# Mutations in a nanobody designed against an HNH endonuclease

The starting design is a 112-residue nanobody (VHH) modelled against an HNH endonuclease from Streptomycetaceae, possibly one domain of that protein. All structures and binding outcomes described here come from computational prediction, not experiment. Numbering is sequential along each chain and follows no antibody scheme.

Target: MKRPGNVLTAVLAAHGGRCACHGACGKTHTGDDERCNATHSAKNKPLLAAPQTPHASEVQNAAAPLAELRPWCWACWRDALAAERARVSEQRSQELADMQIDLFDIGTDTAA

Starting design: EVQLVESGGGLVQAGGSLRLSCVASGITLRYNIVAWYRQPPGNERDWVATITPHSTDYADSVKGRFTVSRDNAKNTLYLQMNSLEPEDTATYYCWDVDNDIWGQGTLVTVSS

Modelled complex:
Amino acid sequence: MKRPGNVLTAVLAAHGGRCACHGACGKTHTGDDERCNATHSAKNKPLLAAPQTPHASEVQNAAAPLAELRPWCWACWRDALAAERARVSEQRSQELADMQIDLFDIGTDTAA
Amino acid sequence: EVQLVESGGGLVQAGGSLRLSCVASGITLRYNIVAWYRQPPGNERDWVATITPHSTDYADSVKGRFTVSRDNAKNTLYLQMNSLEPEDTATYYCWDVDNDIWGQGTLVTVSS
Repeated sequence: MKRPGNVLTAVLAAHGGRCACHGACGKTHTGDDERCNATHSAKNKPLLAAPQTPHASEVQNAAAPLAELRPWCWACWRDALAAERARVSEQRSQELADMQIDLFDIGTDTAA
Repeated sequence: EVQLVESGGGLVQAGGSLRLSCVASGITLRYNIVAWYRQPPGNERDWVATITPHSTDYADSVKGRFTVSRDNAKNTLYLQMNSLEPEDTATYYCWDVDNDIWGQGTLVTVSS
């Protein structure tokens, strides 16, 4: 049994009831160790069990083992995930632009 | 375009049951963190339940009465609500936390 029936409880027990974000969300956190101060509230603001390092791929996030999961507040998780997706999207766009420049340069080099 | 659309709300007598649906288009829910929230008339939104690839978690007020499930083939999340009480009267929203997308909401009214 690799996923206990209460994964969030296991993550909170292992890592504490405080959001684990150290700024991946793009915010500056002002607590000790520069960590987000959001705490678990089962009434209306539960923390989320999600990978310590967000992946742009939802499949990779879903495949994360229990040991990789950390508590996140929803705002930090959402923003950290969006930032990682933006980073990967920009990297992919740059790679495609470089490919098109290379093909164009091959074509223009034969004109001389 | 990306949408979440809730349905299944209505008027039900206390002690009754309803099943709410949240159908996604333009995104895949299967691997995302998705939550149900509810907003009672004249009050703030309250957390109801969260489903992740790793776990399902419930607010104490609904634990044992409500069950979240998903149908990946239909890209649909369900909230099965049993033993309904008048205090469960609210507009119910689904929320894709990963993409920060809310549905329009579906009204549930529980009469005594």

In the binder's CDR1, Tyr31 rests on target Glu58, Val59 and Ala62, and Ile33 on target Leu48 and Trp77. In CDR2, His54 hydrogen-bonds to target Arg3 and the Asn61 backbone, while Ser55 and Asp57 lie against target Val7 and Leu8. In CDR3, Trp95 and Val97 contact target Trp74, Asp98 hydrogen-bonds to target Trp77, and Asp100 forms a salt bridge with target Arg78. Framework Trp47 covers the target loop bearing Ala42, Asn44 and Pro46.

Each variant is built on and compared with the baseline, the best design so far. Only mutations from variants predicted to be beneficial are carried forward.

## Variant 1: p.Ile33Val/p.His54Met

This pair of CDR1 and CDR2 mutations is predicted to be strongly deleterious, and no reliable binding mode emerges. Valine shortens the side chain that meets target Leu48 and Trp77, while methionine cannot reproduce the histidine ring's hydrogen bonds. Either change could be responsible.

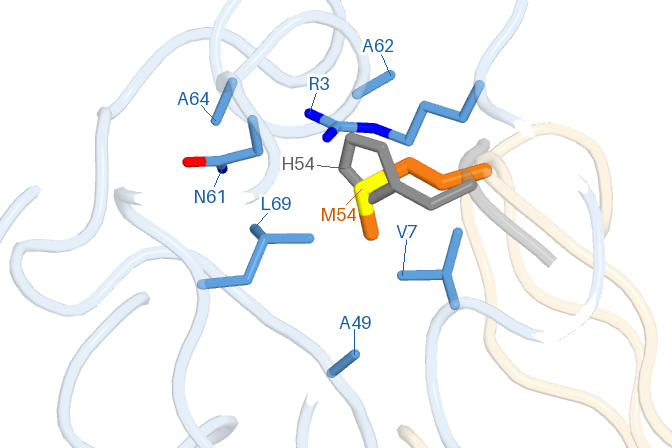
p.His54Met near target Arg3, Asn61, Ala62 and Leu69, with the old side chain gray, the new one orange and target residues blue. The close-ups each come from a single predicted structure, whose polar contacts are dashed; the description keeps to bonds found in a majority of the models.

## Variant 2: p.Thr52Ser/p.His54Met

Together, these CDR2 mutations are predicted to be beneficial, and they enter the baseline. Met54 leaves the histidine's site by target Ala62, Ala64 and Leu69 to lie among target Leu48, Ala50, Pro51, Asn61 and Trp77; its backbone hydrogen-bonds to target Arg3. A flexible, nonpolar chain plausibly suits this largely hydrophobic patch. Ser52 grazes target Leu48, whereas threonine had no stable partner.

Binder Ala35 and Thr50 gain contact with target Trp74, although Asp98 loses its hydrogen bond to target Trp77. Methionine is evidently compatible with position 54, which casts suspicion on Val33 in variant 1, but it may depend on Ser52.

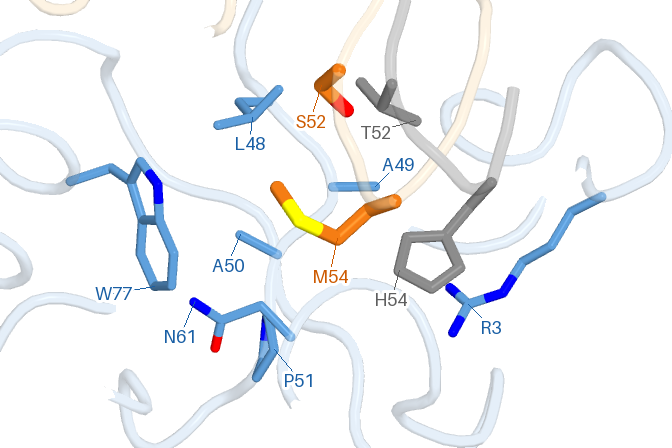
p.Thr52Ser/p.His54Met with target Arg3, Leu48, Ala50, Pro51, Asn61 and Trp77.

## Variant 3: p.Ile33Trp

Tryptophan at this CDR1 position is predicted to be strongly deleterious. Ile33 sits against Leu48 on a target strand, where a bulky indole probably lacks room, and the variant cannot be placed with confidence.

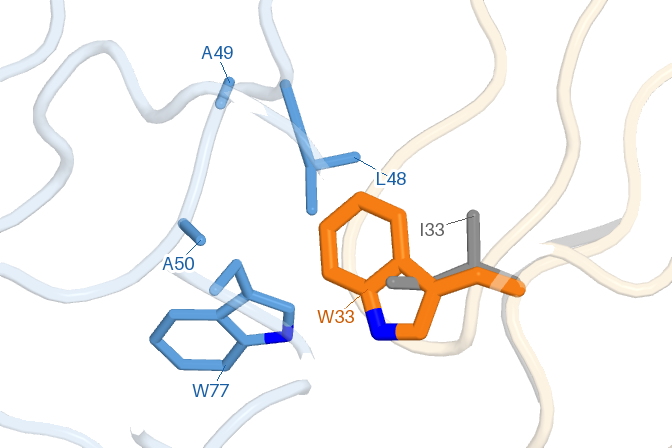
p.Ile33Trp, superposed on the baseline pose, beside target Leu48, Ala50 and Trp77.

## Variant 4: p.Ala35Phe/p.Ser52Pro

A strongly deleterious effect is predicted for this pair, which leaves the pose uncertain. Phenylalanine may crowd target Trp74, which Ala35 of CDR1 already touches. Proline may equally distort CDR2 near target Leu48.

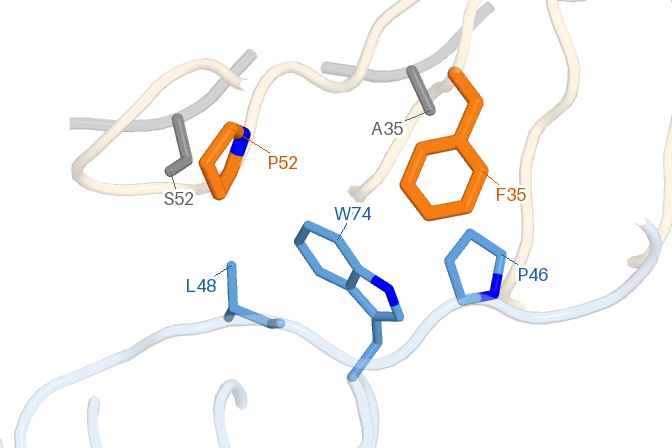
p.Ala35Phe/p.Ser52Pro with target Pro46, Leu48 and Trp74.

## Variant 5: p.Ile33Met/p.Thr50Ile

The combination is predicted to be strongly deleterious and yields no dependable complex. In CDR1, an unbranched chain replaces the isoleucine on target Leu48. In CDR2, a larger, nonpolar residue replaces the threonine on target Trp74. Shape may matter more than hydrophobicity here, although the two effects cannot be separated.

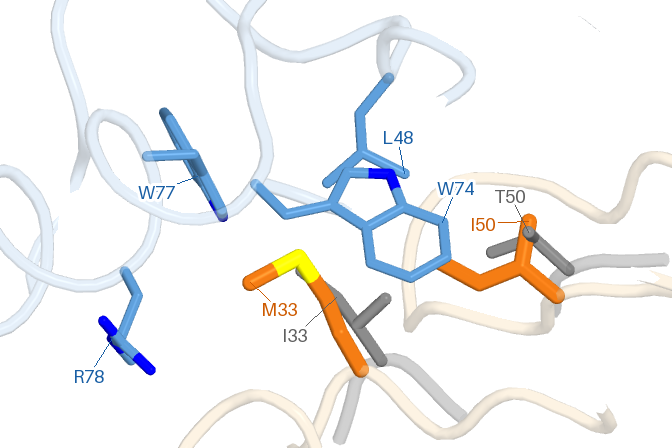
p.Ile33Met/p.Thr50Ile with target Leu48, Trp74, Trp77 and Arg78.

## Variant 6: p.Asp57Tyr

This CDR2 mutation is predicted to be strongly deleterious, with no well-defined pose. In the baseline, Asp57 hydrogen-bonds to the backbone of target Val7 and Leu8. A short carboxylate is well suited to exposed amides near the start of a helix, an arrangement tyrosine is unlikely to reproduce.

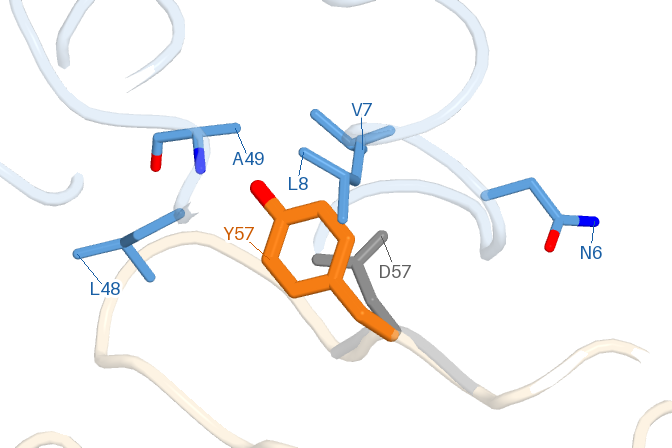
p.Asp57Tyr, superposed on the baseline pose, beside target Asn6, Val7 and Leu8.

## Variant 7: p.Ser55Leu/p.Trp95Ile

These mutations are jointly predicted to be strongly deleterious, and the binder finds no convincing placement. Leucine adds bulk where Ser55 of CDR2 meets target Val7, while isoleucine removes a CDR3 aromatic ring from target Trp74. Crowding, lost packing or both may contribute.

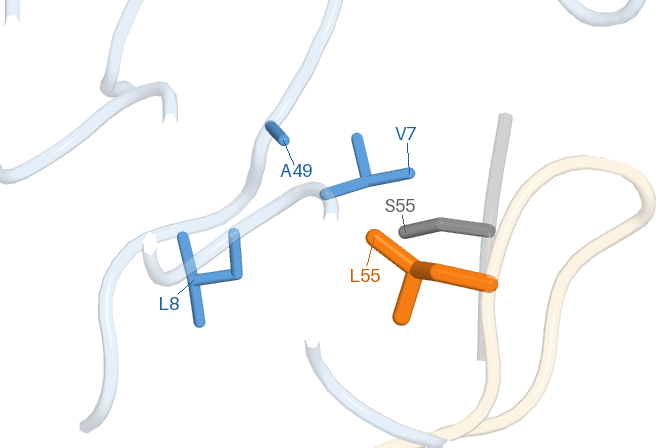
p.Ser55Leu beside target Val7, Leu8 and Ala49.

## Variant 8: p.Asp100Gln

Removing this CDR3 charge is predicted to be strongly deleterious and leaves no trustworthy pose. Asp100 only brushes target Arg78 in the baseline, so direct contacts do not explain an effect this large. Longer-range attraction or loop conformation may be involved.

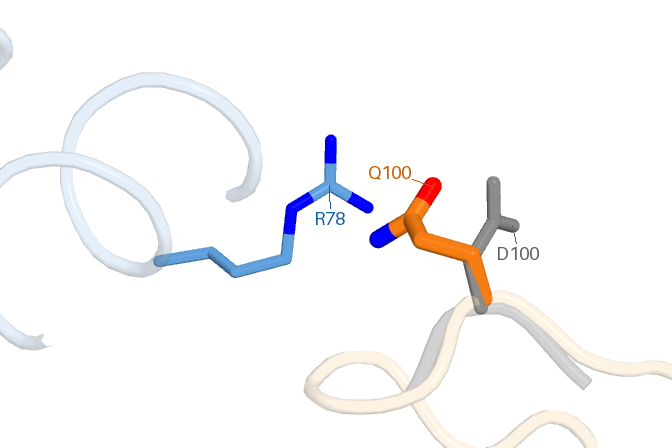
p.Asp100Gln, superposed on the baseline pose, beside target Arg78.

## Variant 9: p.Tyr31Ala/p.Val97Pro

The pair is predicted to be beneficial and is carried forward. In CDR1, alanine gives up most of the tyrosine's contact with target Glu58. In CDR3, proline keeps the valine's contact with target Trp74. Binder Ile33 gains contact with that tryptophan as Ala35 and Tyr37 lose it, and Asp98 settles against target Arg78. Removing a bulky ring or stiffening CDR3 could each help the binder seat.

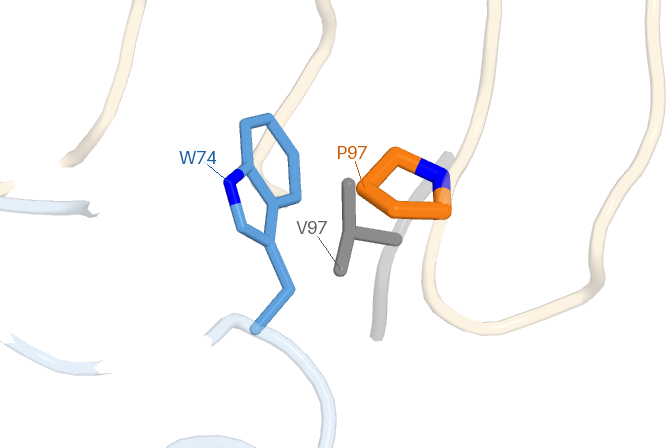
p.Val97Pro beside target Trp74.

## Variant 10: p.Trp95Phe

On its own, this CDR3 mutation is predicted to be beneficial, so it joins the baseline. Trp95 no longer holds a consistent target contact, whereas Phe95 rests on target Trp74, suggesting that the smaller ring fits better. Framework Tyr37 returns to that tryptophan, and binder Arg30 gains a salt bridge with target Glu58. Binder Ile33 leaves target Trp74, and Asp57 loses its hydrogen bond to target Val7.

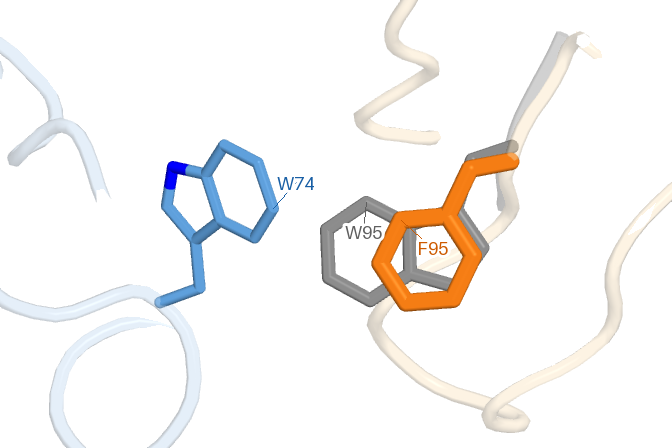
p.Trp95Phe beside target Trp74.

## Variant 11: p.Ser55Ile

Isoleucine here is predicted to be strongly deleterious. The CDR2 serine's contact with target Val7 gives way to marginal contacts with target Arg3, Leu48 and Ala49. Neighbouring Met54 loses target Ala50 and Pro51, and framework Trp47 loses target Ala42. The branched side chain appears to push the loop out of place.

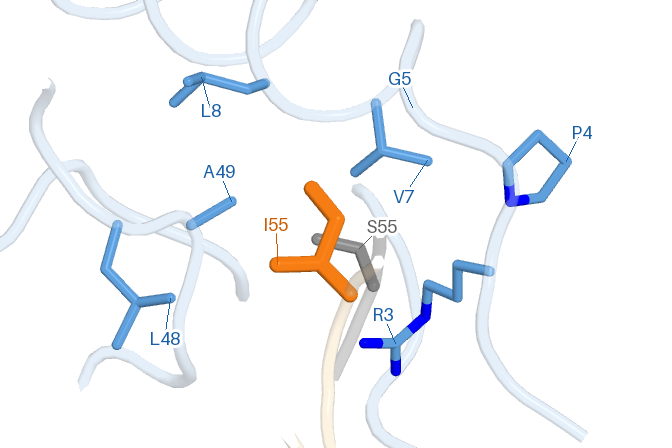
p.Ser55Ile with target Arg3, Val7, Leu48 and Ala49.

## Variant 12: p.Met54Arg/p.Asp98Gln

The prediction for this pair is deleterious. Arg54 of CDR2 abandons the methionine's patch, lying instead on target Ala62 and Leu69 and hydrogen-bonding to the target Ala64 backbone. A charged group probably suits the nonpolar site poorly. Gln98 of CDR3 still touches target Arg78 but lacks a complementary charge, which may also count.

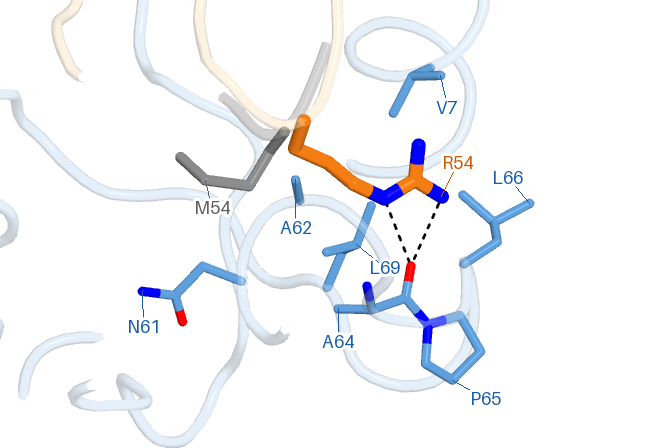
p.Met54Arg with target Asn61, Ala62, Ala64 and Leu69.

## Variant 13: p.Arg30Lys

This conservative CDR1 exchange is predicted to be neutral, and Arg30 stays. Its salt bridge with target Glu58 dwindles to a glancing contact with lysine. The bridge therefore seems dispensable, at least while the positive charge remains.

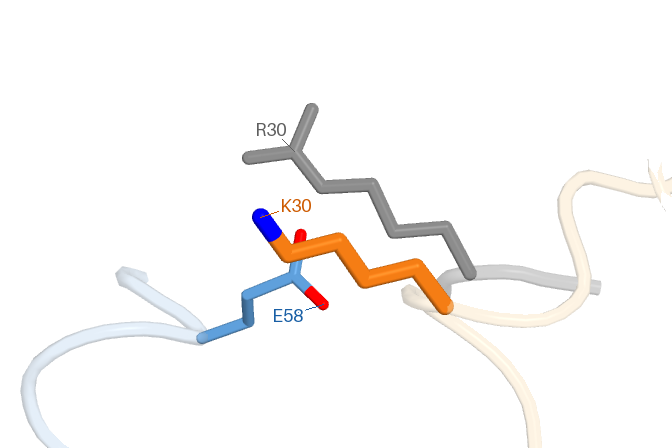
p.Arg30Lys beside target Glu58.

## Variant 14: p.Thr50Ile

Made alone, this CDR2 mutation is predicted to be deleterious. Isoleucine still contacts target Trp74, but binder Arg30 loses its bridge to target Glu58 and Trp47 loses target Ala42. Framework Asp46 gains contact with target Lys43. The added bulk may nudge the whole binder, and could have contributed to the outcome of variant 5.

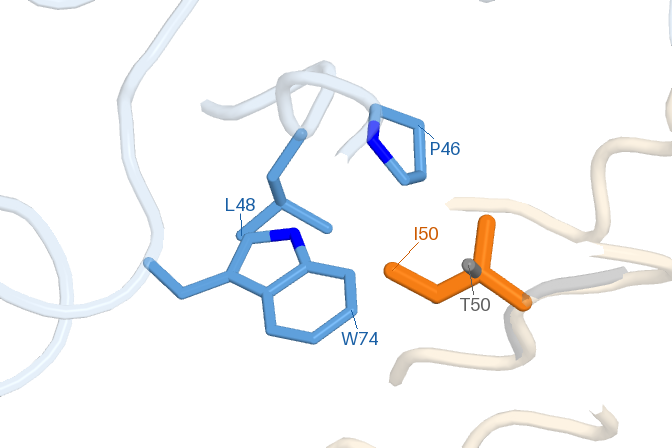
p.Thr50Ile with target Pro46, Leu48 and Trp74.

## Variant 15: p.Thr50Leu/p.Pro97Tyr

Enlarging both residues is predicted to be strongly deleterious, and the binder shifts on the target. Leu50 of CDR2 leaves target Trp74 and only skims target Leu48, while Tyr97 of CDR3 stays on the tryptophan. Binder Arg30, Tyr37 and Trp47 each lose contacts. Overfilling around target Trp74 is a plausible cause, though neither mutation is isolated.

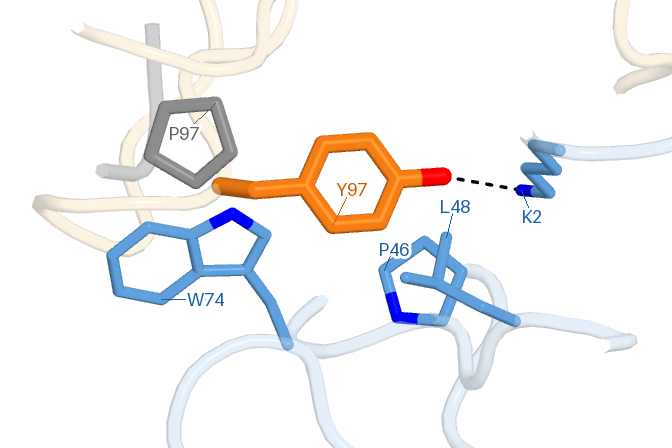
p.Pro97Tyr with target Pro46, Leu48 and Trp74.

## Variant 16: p.Ser55Leu

Without an accompanying mutation, leucine is predicted to be strongly deleterious. This CDR2 position moves from target Val7 to target Leu48, Ala50 and Trp77, the patch Met54 uses in the baseline. Binder Ile33 loses target Leu48 and Trp47 loses target Ala42, despite a new salt bridge from Asp98 to target Arg78. As with isoleucine, the larger residue seems to disturb established packing.

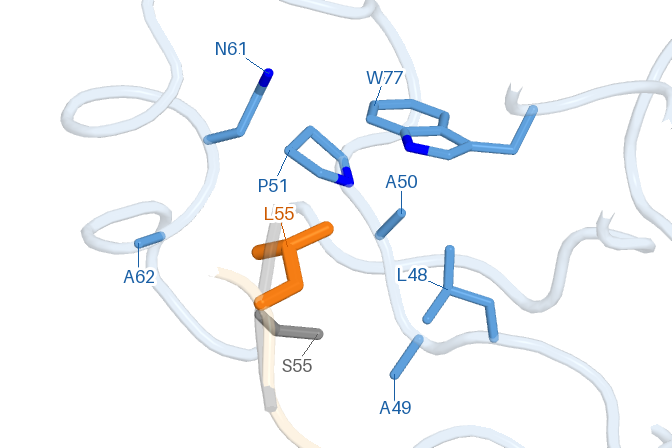
p.Ser55Leu, with the baseline binder superposed on the variant pose, near target Leu48, Ala50 and Trp77.

## Variant 17: p.Met54Val/p.Asp57His

This CDR2 pair is predicted to be strongly deleterious, with no credible pose. Valine is probably too short to span the methionine's site between target Leu48 and Trp77. Histidine replaces the carboxylate that hydrogen-bonds to the target Leu8 backbone. Either loss might suffice.

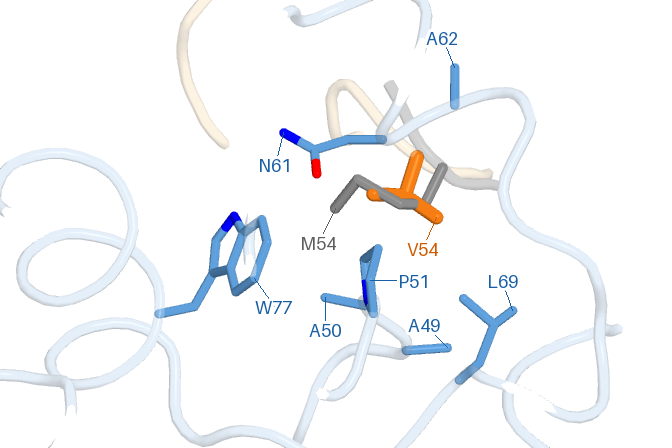
p.Met54Val with target Ala50, Pro51, Asn61 and Trp77.

## Variant 18: p.Pro53His/p.Thr56Asn

These CDR2 mutations are together predicted to be neutral and are not retained. His53 contacts target Glu58 as proline does, while Asn56 lacks the threonine's main-chain hydrogen bond to target Gly5. Both positions appear tolerant, unless opposing effects cancel.

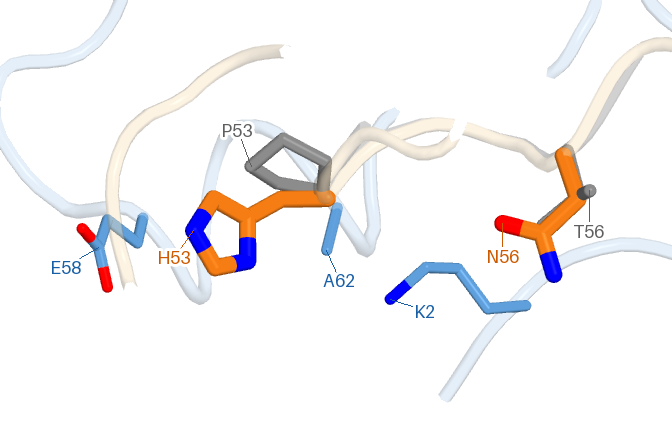
p.Pro53His/p.Thr56Asn with target Lys2, Glu58 and Ala62.

## Variant 19: p.Pro97Val

Restoring the original CDR3 valine is predicted to be neutral, so proline remains. Both residues contact target Trp74. Binder Ala31 gains contact with target Glu58, and Asp98 loses target Arg78. This hints that p.Tyr31Ala drove the gain in variant 9, although position 95 has changed in between.

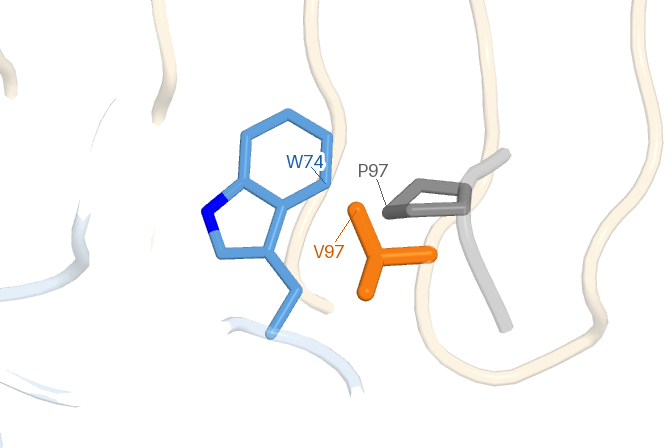
p.Pro97Val beside target Trp74.

## Final design

The best design is variant 10, which carries p.Tyr31Ala/p.Thr52Ser/p.His54Met/p.Trp95Phe/p.Val97Pro. It is predicted to bind far better than the starting design, with a confidently modelled interface.

Final design: EVQLVESGGGLVQAGGSLRLSCVASGITLRANIVAWYRQPPGNERDWVATISPMSTDYADSVKGRFTVSRDNAKNTLYLQMNSLEPEDTATYYCFDPDNDIWGQGTLVTVSS

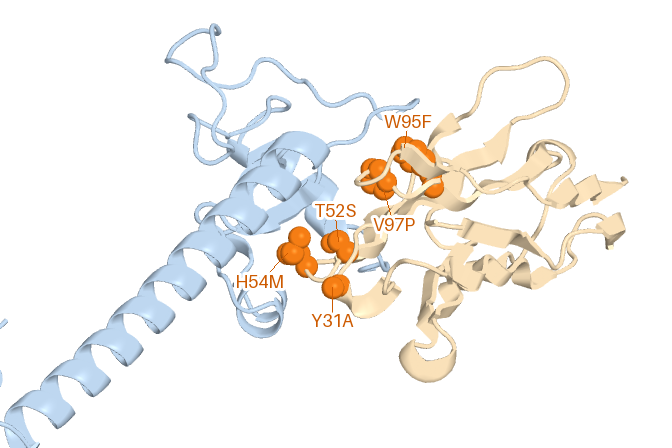
The final complex, with the target pale blue, the binder pale orange and side chains that differ from the start as orange spheres.

## What the predictions favor

Target Trp74 is surrounded by binder Tyr37, Thr50, Phe95 and Pro97. The predictions favor phenylalanine over tryptophan at 95, threonine over larger aliphatic residues at 50, and a compact residue, proline or valine, at 97. The neighbouring patch around target Leu48 and Trp77 is best served by Ile33 and a long, nonpolar Met54 accompanied by Ser52. Every variant altering position 33 fares much worse, although only tryptophan is tested alone.

At the target's Val7 and Leu8, the favored partners are a small Ser55 and a hydrogen-bonding Asp57. Acidic residues at binder positions 98 and 100, near target Arg78, are worth keeping, with more direct evidence for Asp100. Framework Asp46 and Trp47, never mutated, hold the target loop around Lys43, while binder positions 30, 53 and 56 appear more permissive.

The main thing to avoid is added bulk at binder positions 33, 50, 55 and 57. On this surface, larger side chains are predicted to disrupt the fit even when they make hydrophobic contacts of their own.